# Designing a minibinder for a DUF6129 domain-containing protein

The target is a DUF6129 domain-containing protein from Gammaproteobacteria.

Target sequence: MIAQEELEQVASHVTTHGLSEQVITELKSKFPGKHFTWCMEDDIHTGKPVYQAEAFSIYVVNSKEHCSVLTNDLDSASGYVLAETVVD

Starting minibinder: NLLKELFKQFEKHLVKYREIKVELKRLAKREAKKGEKKSKKVLELEKQLKEQEGYVYYYQQQIIDILKKKGVPNYPSNFTLFAQYMEDYLESN

In silico complex, binder last:
Amino acid sequence: MIAQEELEQVASHVTTHGLSEQVITELKSKFPGKHFTWCMEDDIHTGKPVYQAEAFSIYVVNSKEHCSVLTNDLDSASGYVLAETVVD
Amino acid sequence: NLLKELFKQFEKHLVKYREIKVELKRLAKREAKKGEKKSKKVLELEKQLKEQEGYVYYYQQQIIDILKKKGVPNYPSNFTLFAQYMEDYLESN
């Protein structure tokens, strides 16, 4: 379960600090019990982001029942995928 | 614990893969914007990217072999989703 205000805090943090393994570690510390994965936008071919910015997109993942699938349902989501876009 | 050690290696190479991919895309985009041919640096980064992808795949397959023996289904093939799957799996088991 991901609250809308948590999503907004994650988005704000990434907007301020960018994406890096350090930022992923910080997010894992701030939101224990949630999974965070960083990738490039072209590593995700399906699904729709729950948050879209110029430099990154946020997708959410449901990992129940030995499965990891992209979802748009925050109530069932257990993790984040933070997808970076290279900007000019 | 073998599975945790394999996942540490998978993550280590996935981190390198992502870092190289970001650097490659930034540099290749600058060169394309200026109308330049691929530099030696871009070619080197492409080689390094393929190498890290190979390591990520290798460790993913080693993990999958163990999961199959345990009868664990539905692990994804996508590296990013697999990382999330394994984090959840190791916390639950």

All structures and outcomes here are computed predictions, and none has been tested in the laboratory.

## Helix 3 and the target's strands

What happens when Q84I replaces a polar side chain with a hydrophobic one? The binder's Gln84 rests against the target's His35, Thr37 and Val61, hydrogen bonding to Thr37 and the backbone of Tyr80. Predicted affinity increases, and this mutant becomes the current lead. Ile84 gives up those hydrogen bonds but keeps the packing and adds Gly79, which suggests that nonpolar bulk matters more here than polar bonding. Elsewhere, the binder's Tyr17 and Arg18 gain hydrogen bonds to the target's Asp43 and Thr37, respectively.

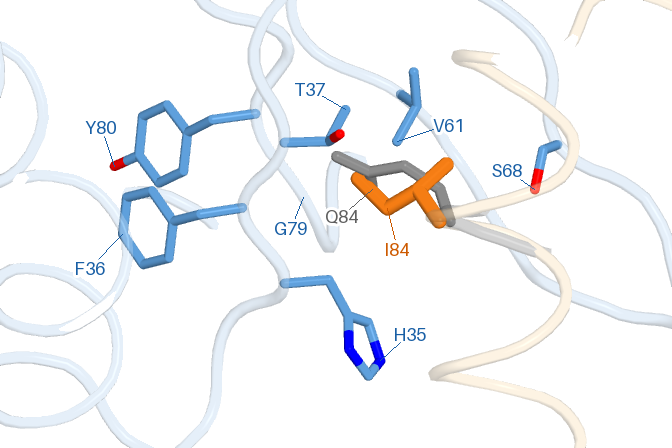
Q84I beside the target's His35, Thr37, Val61 and Gly79, with the old side chain in gray, the new one in orange and target residues in blue. Dashes in these pictures mark polar contacts in a single prediction; the discussion ignores those that don't recur across predictions.

Does the longer acid of D88E make a difference? The binder's Asp88 touches the target's His35 and Ser63 and hydrogen bonds to His35. The change is predicted to be tolerated, with no clear gain, so the current lead stays. Glu88 still touches His35 but hydrogen bonds to Ser63 instead, apparently an even trade.

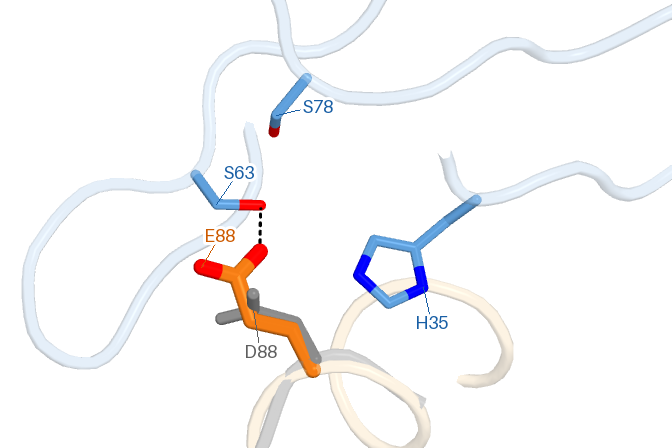
D88E near the target's His35 and Ser63.

## Helix 1 and the target's Asp42 and Asp43

How does the charge reversal K21D fare? The binder's Lys21 lies against the target's Met40 and Asp43 and forms salt bridges with Asp42 and Asp43. Predicted affinity decreases sharply. Asp21 puts a negative charge beside both aspartates, so repulsion probably replaces attraction. The binder's Tyr17, Arg18 and Lys29 also lose polar contacts, as though the disturbance spreads along the helix.

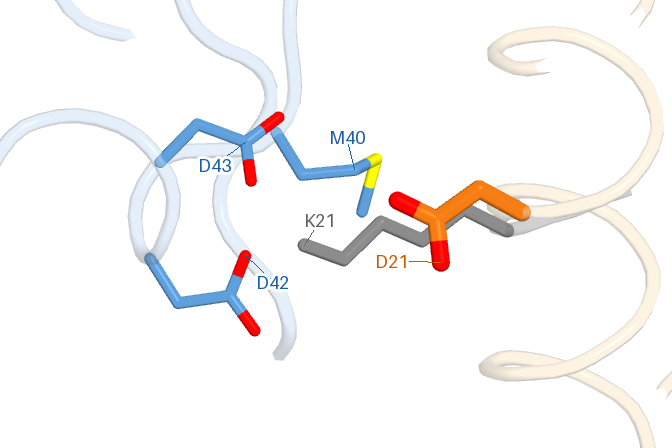
K21D with the target's Met40, Asp42 and Asp43.

## Helix 3 near the target's Lys28 and its loops

What does an aromatic ring do in E87F? The binder's Glu87 forms a salt bridge with the target's Lys28. The mutant is far less likely to bind, by the model. Phe87 settles against the target's His35, but that contact seems a poor substitute for the charge pair.

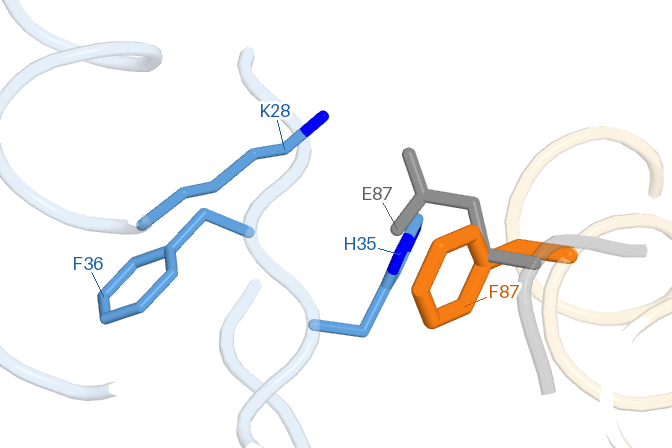
E87F among the target's Lys28, His35 and Phe36.

What about a positive charge there, with E87R? Again the change removes the glutamate paired with the target's Lys28. It is computed to be strongly unfavorable. Arg87 reaches the target's His35 while bringing a like charge close to Lys28. Repulsion may contribute, but the neutral phenylalanine fares badly too, so the missing salt bridge is the simpler explanation.

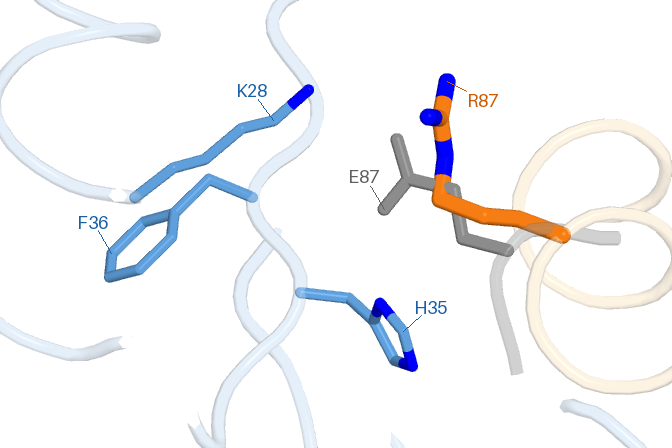
E87R next to the target's Lys28 and His35.

How does the smaller ring of Y85H compare? The binder's Tyr85 leans on the target's His66 and Cys67, and its backbone hydrogen bonds to Ser68. Predicted affinity is essentially unchanged, and the change is not kept. His85 only grazes these loop residues, which suggests that the tyrosine's contacts contribute little.

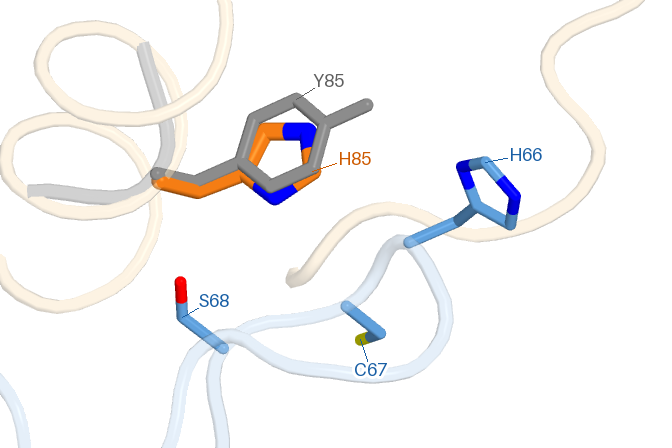
Y85H by the target's His66, Cys67 and Ser68.

Where does E87I leave the design? It exchanges the binder's Glu87, the partner of the target's Lys28, for a branched hydrophobic residue. Predicted affinity decreases, though less steeply than with phenylalanine or arginine. Ile87 contacts the target's His35 and cannot pair with the lysine. The contacts do not explain why this loss is milder.

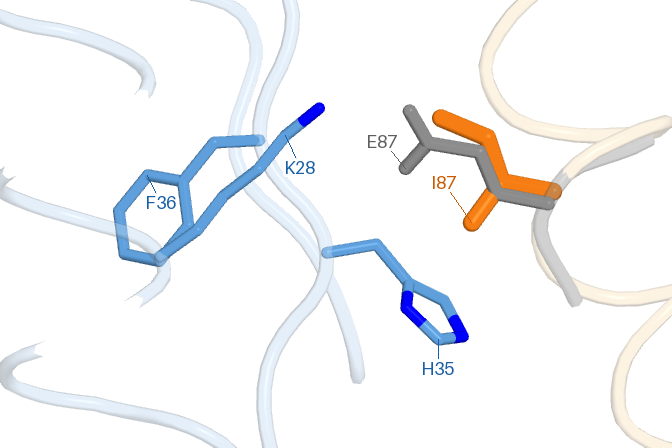
E87I with the target's Lys28, His35 and Phe36.

And what of a small polar residue, as in E87T? A hydroxyl takes the place of the carboxylate that bridges to the target's Lys28. The change is predicted to be very damaging. Thr87 also touches the target's His35 without replacing the bridge, so polarity alone seems insufficient. Like the other replacements here, it also costs the hydrogen bond from the binder's Tyr17 to the target's Asp43. Glu87 stays.

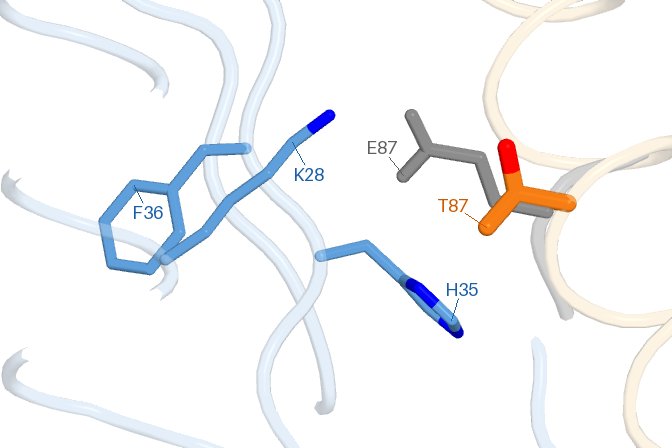
E87T near the target's Lys28 and His35.

What follows from L81T? The binder's Leu81 makes a hydrophobic contact with the target's Leu70. By the model, this mutant is much less likely to bind. Thr81 loses that contact, and its backbone hydrogen bonds to the target's Ser68 instead. The shorter, more polar side chain probably leaves a nonpolar patch poorly covered.

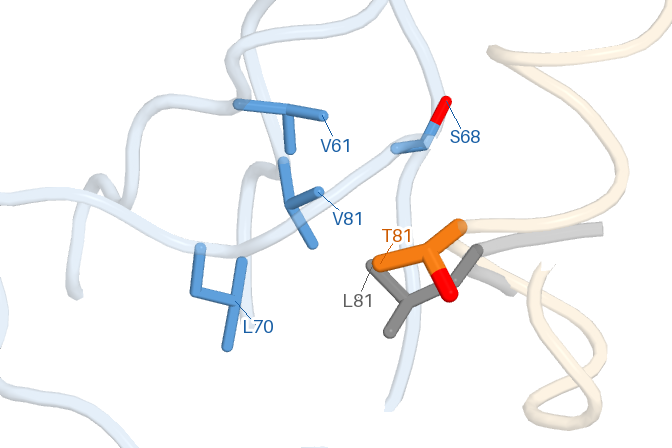
L81T among the target's Val61, Ser68, Leu70 and Val81.

## The binder's loop near the target's His66

Does a large side chain in the loop matter, as in P73Y? The binder's Pro73 only brushes the target's His66. The change is computed to be neutral, and the current lead is retained. Tyr73 finds no lasting partner, although the binder's neighboring Asn74 gains a hydrogen bond to the backbone of His66. This position seems peripheral to the interface.

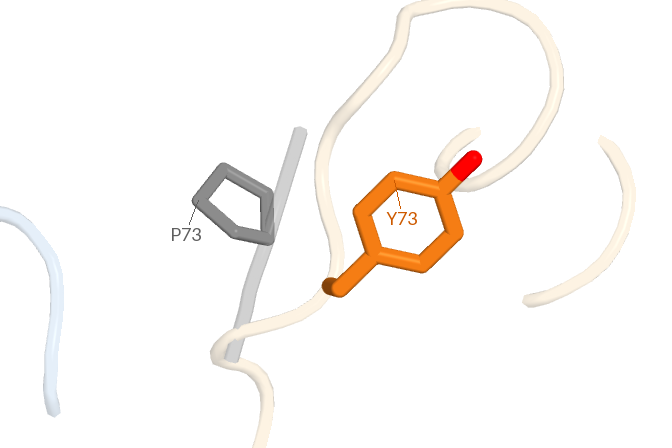
P73Y, with no target residue close enough to be drawn.

## Packing along helices 1 and 3

What comes of trimming a side chain with V15A? The binder's Val15, in helix 1, sits against the target's Glu21. Predicted affinity holds about level, so valine stays. Ala15 still touches Glu21, and the extra bulk of valine appears to be dispensable.

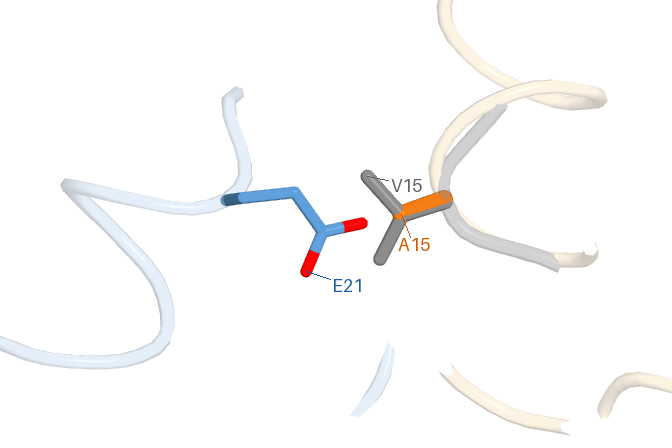
V15A beside the target's Glu21.

How does a similar trim, I84V, play out in helix 3? The binder's Ile84 nestles against the target's His35, Thr37, Val61 and Gly79. The change is computed to be unfavorable. Val84 keeps the other contacts but no longer reaches Gly79, and the binder's Tyr17 and Arg18 lose bonds to the target's Asp43 and Glu21, respectively. Since valine is also hydrophobic and branched, the site seems to need isoleucine's extra length.

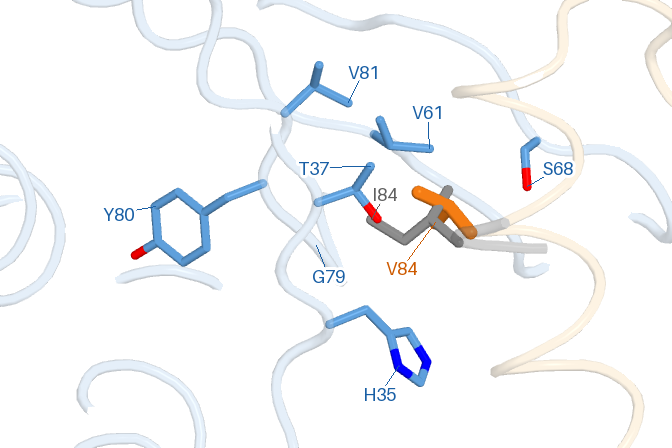
I84V with the target's His35, Thr37, Val61 and Gly79.

What if a side chain grows instead, with V15I? This change returns to the binder's Val15 and its contact with the target's Glu21. The mutant is about as likely to bind as the current lead, by the model, and is set aside. Ile15 makes the same contact as alanine and valine, so size seems unimportant across this range.

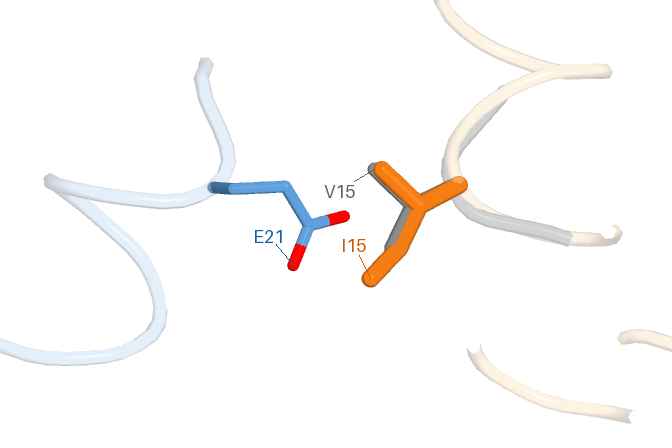
V15I next to the target's Glu21.

What is the effect of an amide in L81N? Asparagine is close in shape to the binder's Leu81, which rests on the target's Leu70, but it is polar. The change is predicted to be severely damaging. The model cannot place this mutant on the target with confidence, so its contacts cannot be read. Together with the threonine result, this suggests that the position needs a hydrophobic side chain.

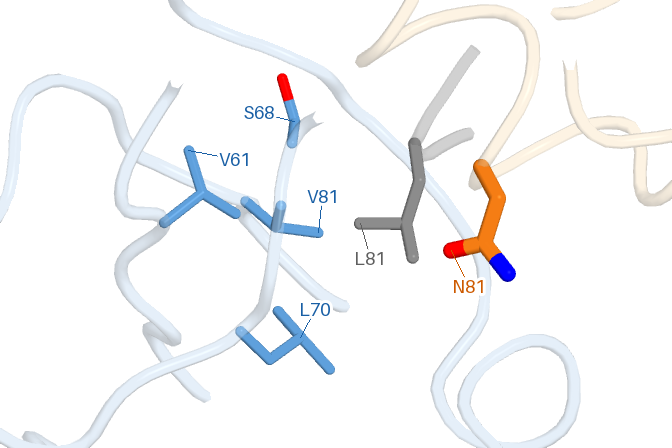
L81N near the target's Val61, Leu70 and Val81.

What happens when V22K puts a charge in place of a hydrophobic residue? The binder's Val22, in helix 1, lies on the target's Trp38 and Met40. Predicted affinity increases greatly, and the mutant becomes the current lead, carrying Q84I with it. Lys22 keeps both contacts and adds a salt bridge with the target's Glu84 and a hydrogen bond to the backbone of Leu19. Its hydrocarbon stem probably does the valine's job while its charged tip reaches partners that valine cannot.

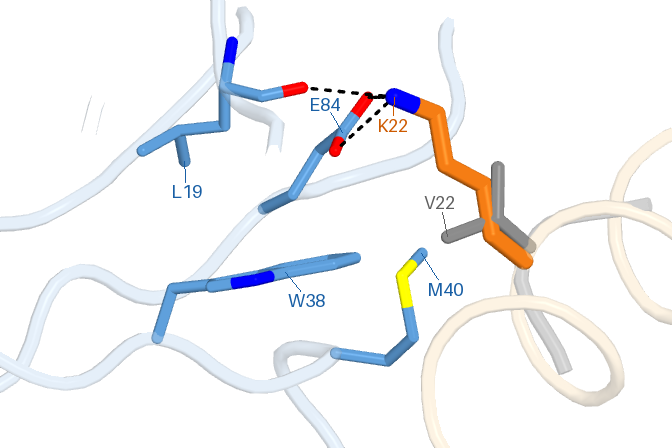
V22K among the target's Leu19, Trp38, Met40 and Glu84.

How does I84V fare with Lys22 in place? In the current lead, the binder's Ile84 touches the target's His35, Phe36, Thr37, Val61, Gly79 and Tyr80. The mutant is less likely to bind, by the model, so isoleucine is kept. Val84 holds on to Thr37 alone, and the binder's Tyr85 slips away from the target's His66. In both backgrounds, valine appears too short to fill the site.

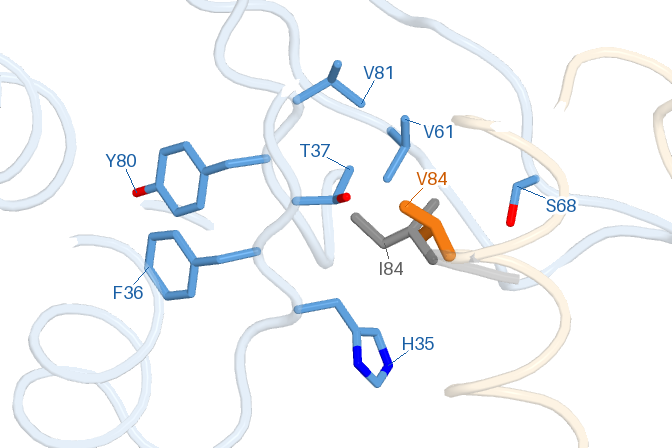
I84V in the Lys22 background, with the target's His35, Phe36, Thr37, Val61 and Tyr80.

## What the target wants from a binder

The best design overall is Q84I+V22K. It is far more likely to bind than the starting design, by the model, and its interface is predicted with confidence.

Final minibinder: NLLKELFKQFEKHLVKYREIKKELKRLAKREAKKGEKKSKKVLELEKQLKEQEGYVYYYQQQIIDILKKKGVPNYPSNFTLFAIYMEDYLESN

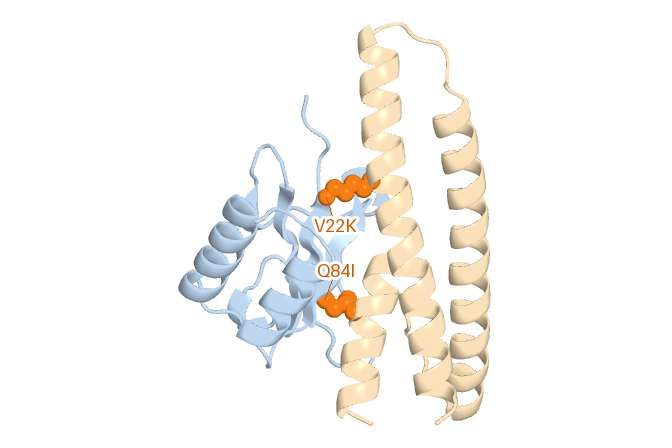
The whole final complex, with the target in pale blue, the binder in pale orange and the side chains changed by Q84I+V22K as orange spheres.

Along helix 1, the predictions favor long, positively charged side chains facing the target's acidic residues. The binder's Lys21 pairs with the target's Asp42 and Asp43, while Lys22 covers Trp38 and Met40 and reaches Glu84. The binder's Arg18 and Lys25 form further salt bridges, though neither was varied.

Along helix 3, they favor hydrophobic packing with an acid alongside: Leu81 against the target's Leu70, Ile84 against the surface around His35, Thr37 and Val61, and Glu87 paired with the target's Lys28. Binder positions 15, 73, 85 and 88 tolerate the changes tried but show no clear gain from them.

The predictions argue against an acid at binder position 21, a polar residue at 81, a shorter side chain at 84, and any loss of the negative charge at 87.